Scientist: The target is an acyl carrier protein from Dyadobacter, possibly just one domain of it: MEVESDMKQILISRFQIAKDVITSEAEFKKDLGLDSLDVMELVIELENVFNIHIADEDAASILTFGDAVTCVQAGIRP

The starting binder is an antibody Fv, with each chain numbered sequentially: VH: QVQLVESGAEVKKPGSSVKVSCKASGGSFSSQAISWVRQAPGQGPEWMGGIVLILDKAKYAPKFQGRVTITADDFAGTVYMELSSLRSEDTAMYYCAKNGEGNRPRGFAVWGKGTTVTVSS VL: QSVLTQPPSVSAAPGQKVTISCSGSSSNIGGNGVSWYQQLPGTAPKLLIYDNNKRPSGIPDRFSGSKSGTSATLGITGLQTGDEADYYCGTWQSILDGNVVFGGGTKLTVL

In silico complex, binder last:
């Protein structure tokens, strides 16, 4: 399973974000231009695509793309 | 609230191909992950493969790799499964299925009614 | 051969309890959530249990699930004649993982 590359594709396809700005350190709000609703929609999409559950408190602590990748990887291997 | 409807029953000859459609309605099509599951008479379900629509990425069970192709048409709201080199063993009920809305339940919560493919000489 | 092994049949009287086993390996039941399906004659399967022990909305609590190691169990209490059906276990991870497998089924007869 190619979690990071699939997550990049979701950002590109759903949110129209350029591939080269999606780095591990990129902040969803500051660097990728997502508002709070966009981040919530992203979390829902990640749960659906990867068939995982992300608790609200874990979702609230996601700041960067790297944080999201770590969160999804942890959800796959509980 | 997503509903799945497969295309009508088909009768095919050995060696031919079949393409079955699955119309998804009642939700956002691009956010769906749709699987194809078949069930031969008197047997358990068998996962053939599925497609994650936001990624346009299909995966197939090893048994069907090379014979099955799963594709989608976003404008038609429809997923397709094509099975080639048909044999009598491919006679089965074919379902499309998906998990629940918002990734719950994790399992096939939504099923189409199924469509029969019969392979006979 | 089905990847997951279930007994071919079980039976019990109305009002009784029955359990249906599902046996797999570390690569399926051991690492993935278990789901259970009821299939009434002439219908599509219906999800009864997901994530080992959770019920979708509308499934009564007389249906229960559990998992231990590489085995899973469906429990049905207060059997009704309408519970007579085929029951399948399955495992689930992401479609991207490609490891979606099912049992061969168990026919439940309510005598």
């Amino acid at each position: 399973m190619e979690v990071e590359s699939d997550m990049k594709q979701i950002l590109i396809s759903r949110f129209q974000i350029a591939k080269d700005v999606i780095t591990s350190e990129a902040e969803f709000k500051k660097d990728l231009g997502l508002d709070s609703l966009d981040v919530m929609e992203l979390v829902i999409e990640l749960e659906n695509v990867f068939n995982i559950h992300i608790a609200d408190e874990d979702a609230a602590s996601i700041l960067t793309f790297g944080d999201a990748v770590t969160c999804v990887q942890a959800g796959i291997r509980p | 609230q997503v509903q799945l409807v497969e295309s009508g029953a088909e009768v095919k000859k050995p060696g031919s191909s079949v393409k079955v459609s699955c119309k998804a309605s009642g939700g956002s099509f691009s956010s769906q992950a749709i699987s194809w599951v078949r069930q031969a008479p008197g047997q358990g379900p068998e996962w053939m493969g599925g497609i994650v629509l936001i990624l346009d990425k299909a995966k197939y069970a090893p048994k069907f790799q090379g014979r099955v192709t799963i594709t989608a048409d976003d404008f038609a709201g429809t997923v397709y499964m094509e099975l080639s080199s048909l044999r009598s063993e491919d006679t089965a009920m074919y379902y499309c299925a998906k998990n629940g809305e918002g990734n719950r339940p994790r399992g096939f919560a939504v099923w189409g009614k199924g469509t029969t493919v019969t392979v006979s000489s | 051969q089905s990847v997951l092994t279930q007994p071919p049949s079980v039976s019990a009287a109305p009002g009784q309890k029955v359990t249906i086993s599902c046996s797999g390996s570390s690569s399926n039941i051991g690492g993935n959530g278990v789901s259970w399906y009821q299939q009434l004659p002439g219908t599509a399967p219906k999800l009864l249990i997901y994530d080992n022990n959770k019920r979708p909305s509308g499934i009564p609590d007389r249906f229960s699930g559990s998992k231990s190691g590489t085995s899973a169990t469906l429990g049905i209490t207060g059997l009704q004649t309408g519970d007579e059906a085929d029951y399948y276990c399955g495992t689930w991870q992401s479609i991207l993982d490609g490891n979606v497998v099912f049992g061969g089924g168990t026919k439940l007869t309510v005598l």

Where does it sit?

Colleague: It covers helical surface around target D6, Q9, I10, S13 and E47 to F50, along with loop residues M1 and N51 to H53. Every structure and binding effect we discuss is computed rather than measured.

Scientist: Heavy N103, in CDR-H3, hydrogen-bonds to the backbone of target E47 and I52 and rests against E47 and N48. Light D97 grazes target M1. Does heavy N103E + light D97K improve or worsen binding?

Colleague: It is predicted to worsen it, and the mutant has no dependable pose. Glutamate cannot donate hydrogen bonds as asparagine does and may repel E47, but either substitution could be responsible.

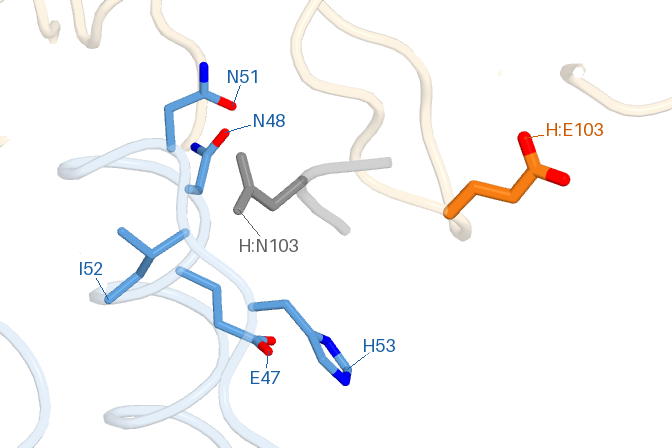
Heavy N103E near target E47, N48 and I52, with the old side chain gray, the new one orange and target residues blue. Only one of the repeated predictions is pictured each time, with dashes for its possible hydrogen bonds; the description keeps to bonds found in a majority of the models.

Scientist: Light L96, in CDR-L3, lies against target M1 and F50. Does light L96S raise affinity?

Colleague: No, predicted affinity drops, and the binder's placement becomes uncertain. Serine is probably too small and polar to cover those hydrophobic side chains.

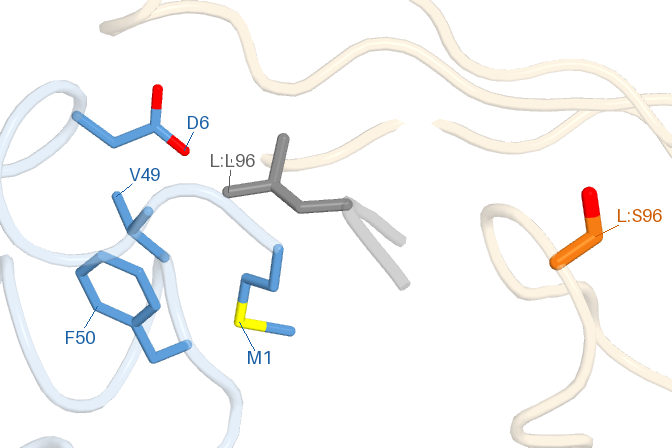
Light L96S overlaid on the parent's pose, with target M1, V49 and F50.

Scientist: Heavy S31, in CDR-H1, has a backbone hydrogen bond with target N48. Would you expect heavy S31V to help engagement?

Colleague: No, modelled engagement seems unaffected. The pose is too uncertain to say whether that bond survives, and we keep serine.

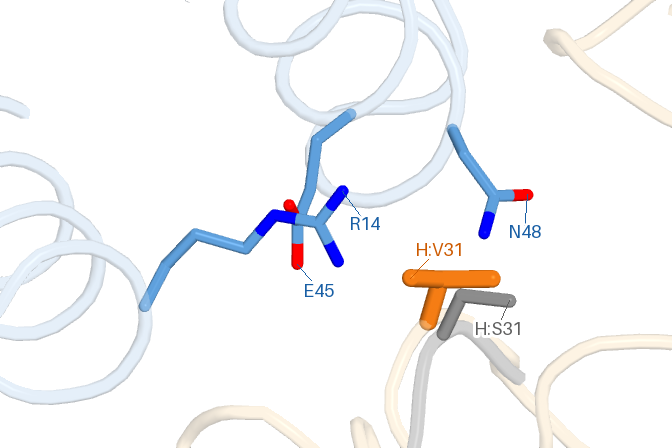
Heavy S31V with target R14, E45 and N48.

Scientist: Heavy K57, in CDR-H2, forms a salt bridge with target D6. Is heavy K57R + light L96Y, which also replaces the leucine on target M1 and F50, better or worse?

Colleague: Worse, by prediction, with no reliable pose. Arginine keeps the charge, so I suspect the bulky tyrosine, though this mutant cannot separate the two.

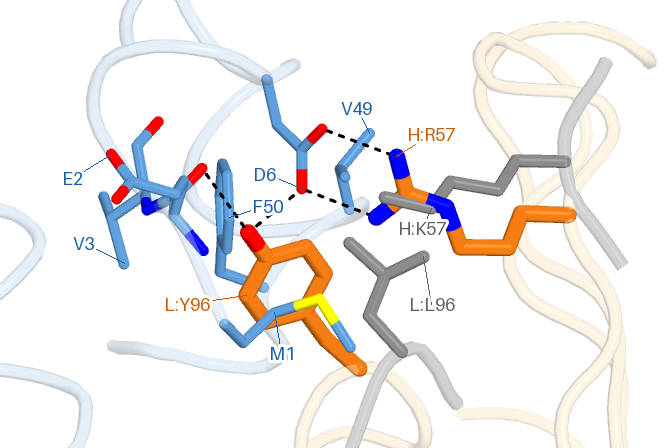
Heavy K57R + light L96Y with target M1, D6, V49 and F50.

Scientist: Heavy A33, in CDR-H1, makes no lasting contact with the target. Does heavy A33G improve affinity?

Colleague: Yes, computed affinity improves, and this becomes the parent sequence. Glycine makes no lasting contact either, but heavy S31 now hydrogen-bonds to target E45, and heavy Q32 settles against target N48. Heavy S31 and N99 lose their bonds to N48, and light L96 leaves target M1. Removing the methyl group may let the loop reseat itself.

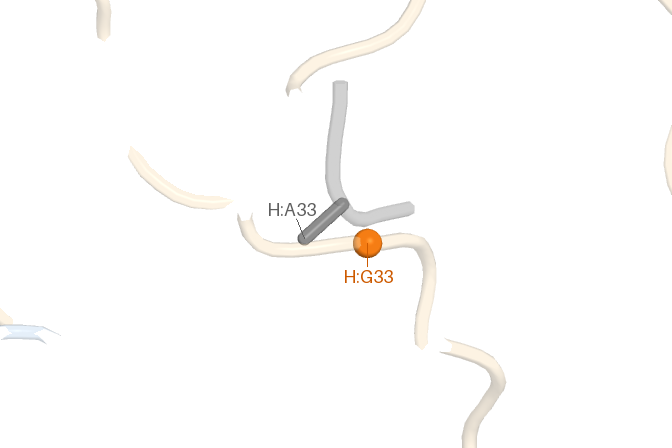
Heavy A33G, with no target residue close enough to draw.

Scientist: In this parent, heavy R104 has a salt bridge with target E47 and a hydrogen bond to N48. Should heavy R104N help?

Colleague: No, predicted engagement is about the same, so arginine stays. Asparagine holds no steady contact, and heavy S31 loses its bond to target E45. Those polar links apparently add little, perhaps because water competes for them.

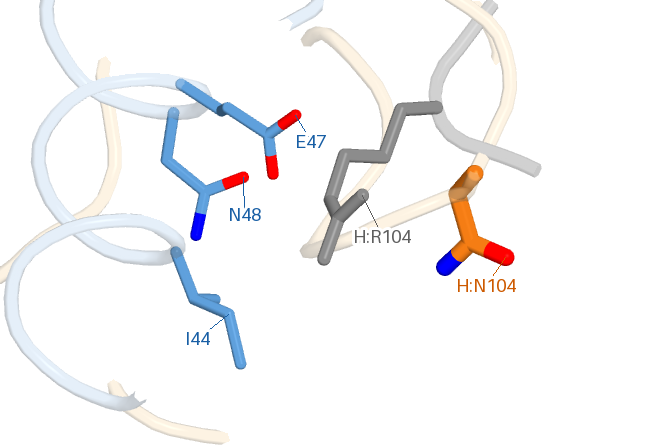
Heavy R104N with target I44, E47 and N48.

Scientist: Next door, heavy P105 has no consistent target contact. Can you tell me whether heavy P105S improves or worsens binding?

Colleague: It improves predicted binding, and we carry it forward. Serine only brushes target N51, but heavy N103 gains a hydrogen bond and packing with target E47, and heavy R104 leans on target I52. Releasing proline's backbone constraint plausibly lets CDR-H3 fit more closely.

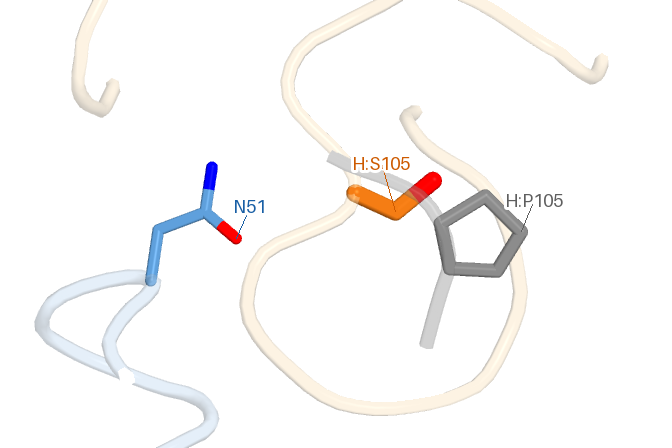
Heavy P105S beside target N51.

Scientist: Light L96 now rests on target F50. Does affinity rise with light L96H?

Colleague: No, computed affinity falls sharply, and no clear pose emerges. A polar, rigid ring seems a poor replacement for leucine on this hydrophobic patch.

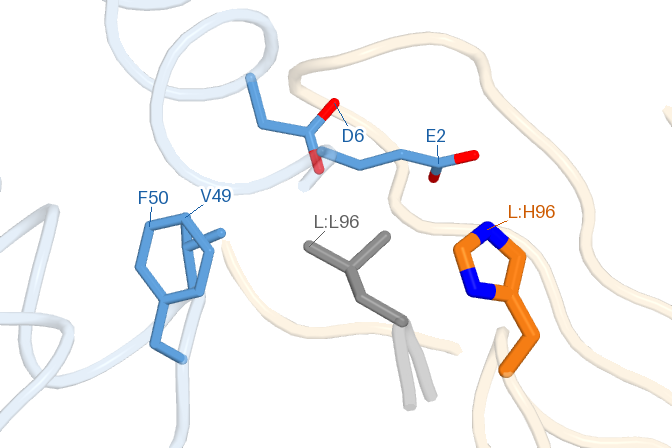
Light L96H overlaid on the parent's pose, with target D6, V49 and F50.

Scientist: Heavy S31 bonds to target E45 and touches N48, while heavy L55, in CDR-H2, lies against target D6 and Q9. Would heavy S31G + L55Y help engagement?

Colleague: No, it should hinder it badly, and the predicted pose is unreliable. Glycine removes a hydroxyl and tyrosine may crowd the helix, but I cannot apportion the loss.

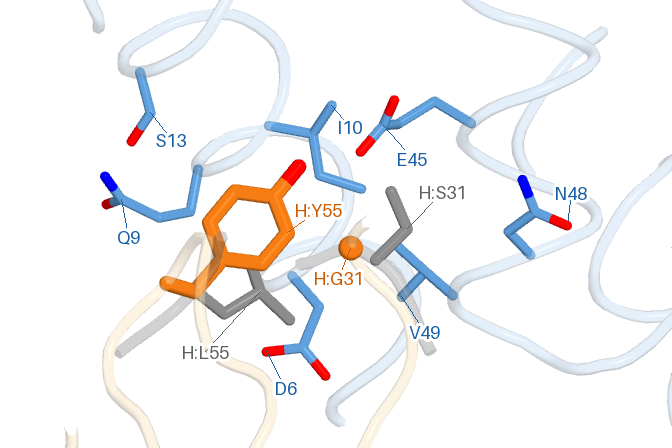
Heavy S31G + L55Y overlaid on the parent's pose, with target D6, Q9, E45 and N48.

Scientist: What about changing only that leucine beside target D6 and Q9? Is heavy L55K better or worse?

Colleague: It is predicted to be far worse, with no settled pose. Lysine might seem a partner for D6, but target I10 and V49 are also close, and burying a charge there is probably costly.

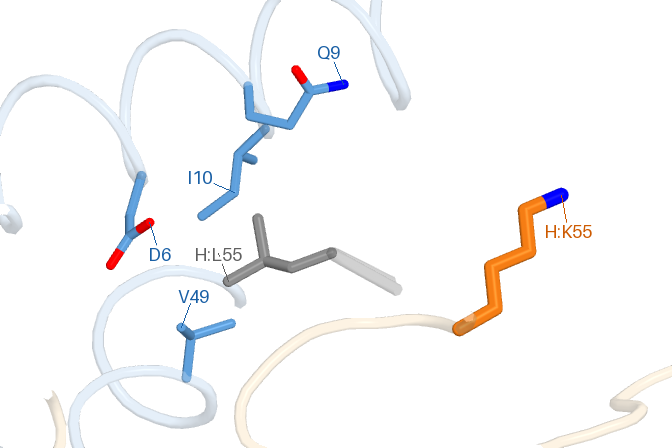
Heavy L55K overlaid on the parent's pose, with target D6, Q9, I10 and V49.

Scientist: Heavy N103 currently hydrogen-bonds to target E47 and nestles against E47 and I52. Does heavy N103Y improve affinity?

Colleague: No, modelled affinity drops. Tyrosine merely skims target E47, N48 and N51, and a new bond from heavy R104 to target H53 does not compensate. The compact amide likely fits where a large ring cannot.

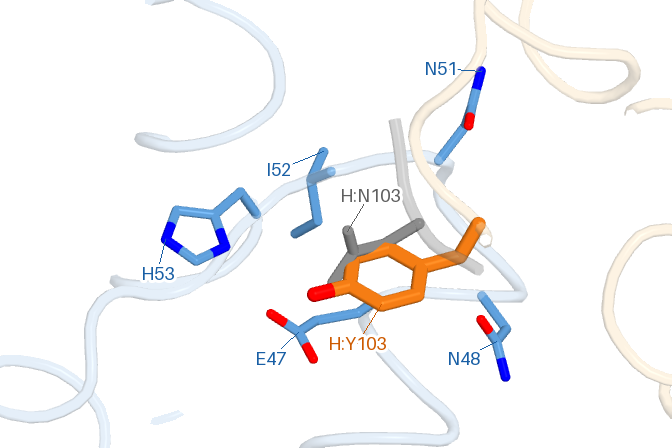
Heavy N103Y with target E47, N48, N51 and I52.

Scientist: Back to light L96, on target F50. Would you expect light L96F to help?

Colleague: No, it should greatly hinder engagement, and the model gives no trustworthy pose. Phenylalanine is hydrophobic, so that property alone is not enough. Taken with serine, histidine and the paired tyrosine, this suggests leucine's size and shape matter too.

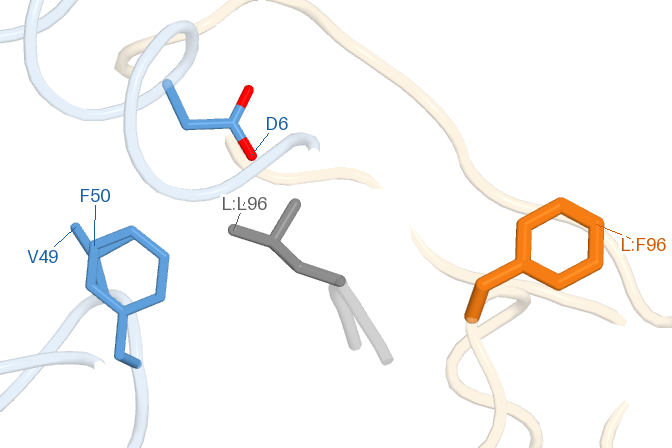
Light L96F overlaid on the parent's pose, with target D6, V49 and F50.

Scientist: Does heavy L55I, again at the contact with target D6 and Q9, improve or worsen binding?

Colleague: It worsens predicted binding. Isoleucine keeps both contacts and reaches target I10, but light Q93 loses a hydrogen bond to the backbone of target N51. Branching next to the backbone may shift how the binder sits.

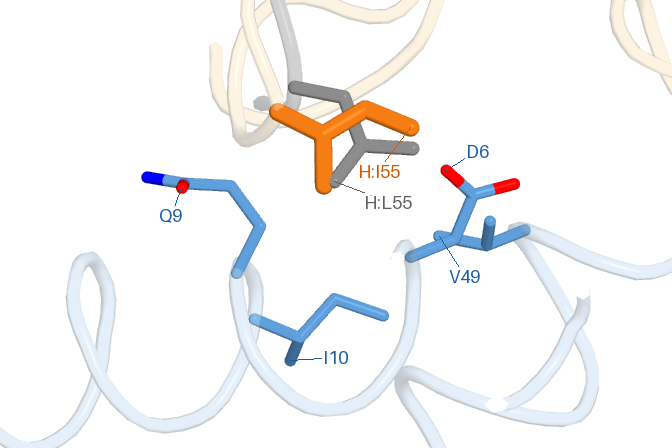
Heavy L55I with target D6, Q9 and I10.

Scientist: And does heavy L55H, against the same D6 and Q9, raise affinity?

Colleague: No, computed affinity drops steeply, and the pose is unresolved. As with lysine, polarity may be unwelcome here, and a ring could also fit badly.

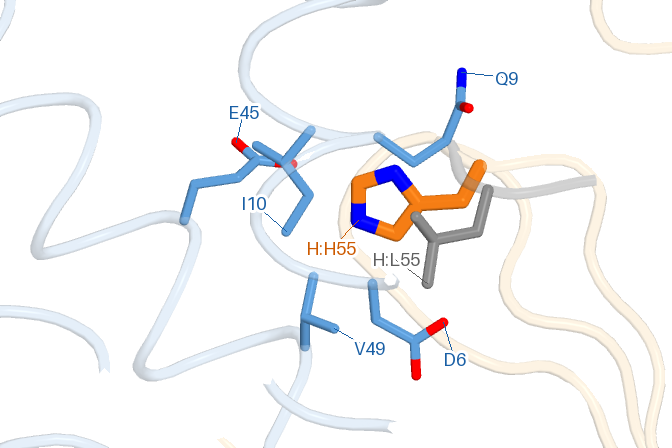
Heavy L55H overlaid on the parent's pose, with target D6, Q9, I10 and V49.

Scientist: Light W92, in CDR-L3, has only slight contact with target N51 in this parent. Should light W92F help engagement?

Colleague: Yes, it is predicted to help, and it joins the parent sequence. Phenylalanine touches N51 just as lightly, and heavy R104 stops packing against target H53. These contacts do not explain the gain.

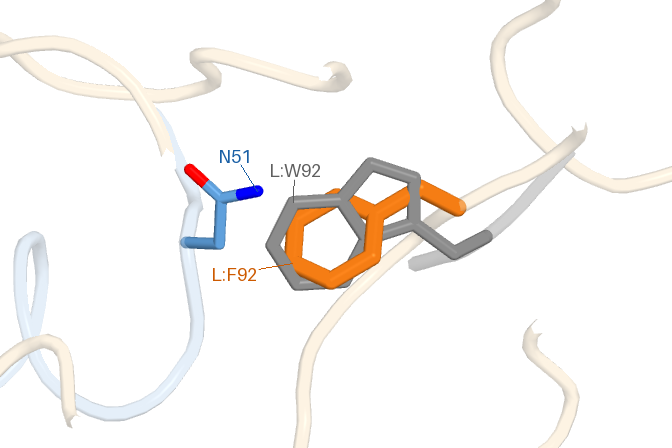
Light W92F beside target N51.

Scientist: Light G31, in CDR-L1, grazes target R77. Can you tell me whether light G31Y improves or worsens binding to the target?

Colleague: Neither; the prediction looks neutral, so glycine stays. Tyrosine hydrogen-bonds to R77 and lies against it, but holding a flexible residue near the target's terminus may cost as much as it returns.

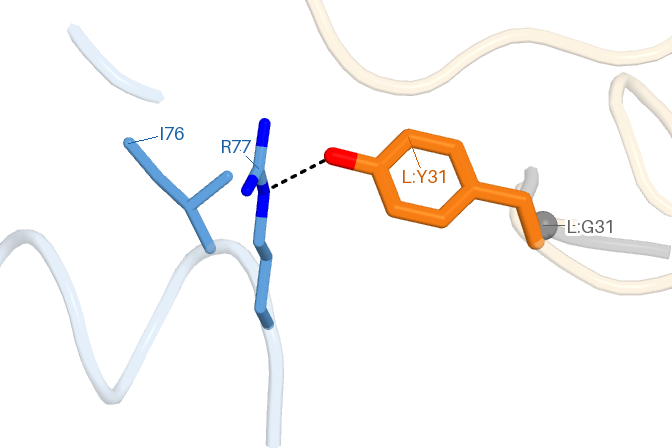
Light G31Y with target I76 and R77.

Scientist: Heavy L55 now contacts target D6, Q9 and I10, and heavy R106 just brushes target N51. Does heavy L55M + R106N improve affinity?

Colleague: Yes, predicted affinity improves, and we keep both. Methionine retains those contacts and adds a backbone hydrogen bond with Q9, while asparagine still only brushes N51. Light S94 gains contact with target F50 and light L96 with target D6, though light Q93's bond to the N51 backbone is lost. A flexible, unbranched hydrophobic side chain may suit the helix, but neither substitution is tested alone, so the credit belongs to the pair.

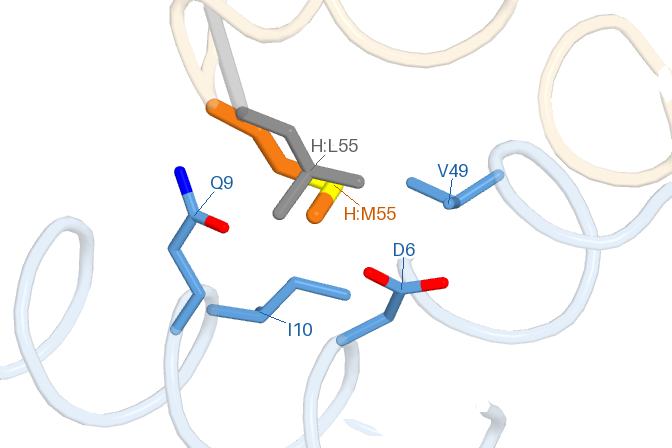
Heavy L55M with target D6, Q9, I10 and V49.

Scientist: Which design is best overall?

Colleague: That last mutant, carrying heavy A33G + L55M + P105S + R106N and light W92F. It is predicted to bind far better than the start, with a confidently modelled interface: VH: QVQLVESGAEVKKPGSSVKVSCKASGGSFSSQGISWVRQAPGQGPEWMGGIVLIMDKAKYAPKFQGRVTITADDFAGTVYMELSSLRSEDTAMYYCAKNGEGNRSNGFAVWGKGTTVTVSS VL: QSVLTQPPSVSAAPGQKVTISCSGSSSNIGGNGVSWYQQLPGTAPKLLIYDNNKRPSGIPDRFSGSKSGTSATLGITGLQTGDEADYYCGTFQSILDGNVVFGGGTKLTVL

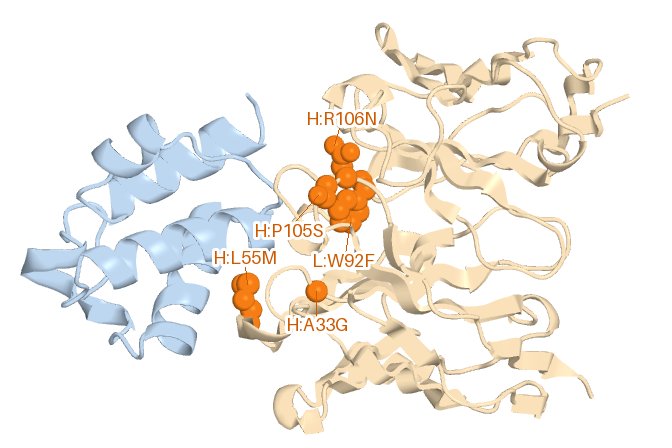
The final complex, with the target pale blue, the binder pale orange and side chains that differ from the start as orange spheres.

Scientist: So what does this target want from a binder?

Colleague: The predictions favor closely fitted aliphatic side chains at two spots: leucine at light 96, against target M1, D6 and F50, and leucine or methionine at heavy 55, against target D6, Q9 and I10. Around them, heavy V52 and I54 cover target V49, and heavy K57 pairs with target D6, though none of those is varied alone.

On the polar side, they favor asparagine at heavy 103, bonding to target E47 and H53, with the backbones of heavy R104 and S105 engaging target N51. Glycine at heavy 33 and serine at heavy 105 seem to help by letting their loops adjust, and phenylalanine is preferred to tryptophan at light 92 for reasons that remain unclear.

They argue against rings at heavy 55, heavy 103 and light 96, against lysine or isoleucine at heavy 55, and against serine at light 96. An extra contact at the rim, as with target R77, does not by itself bring a predicted gain.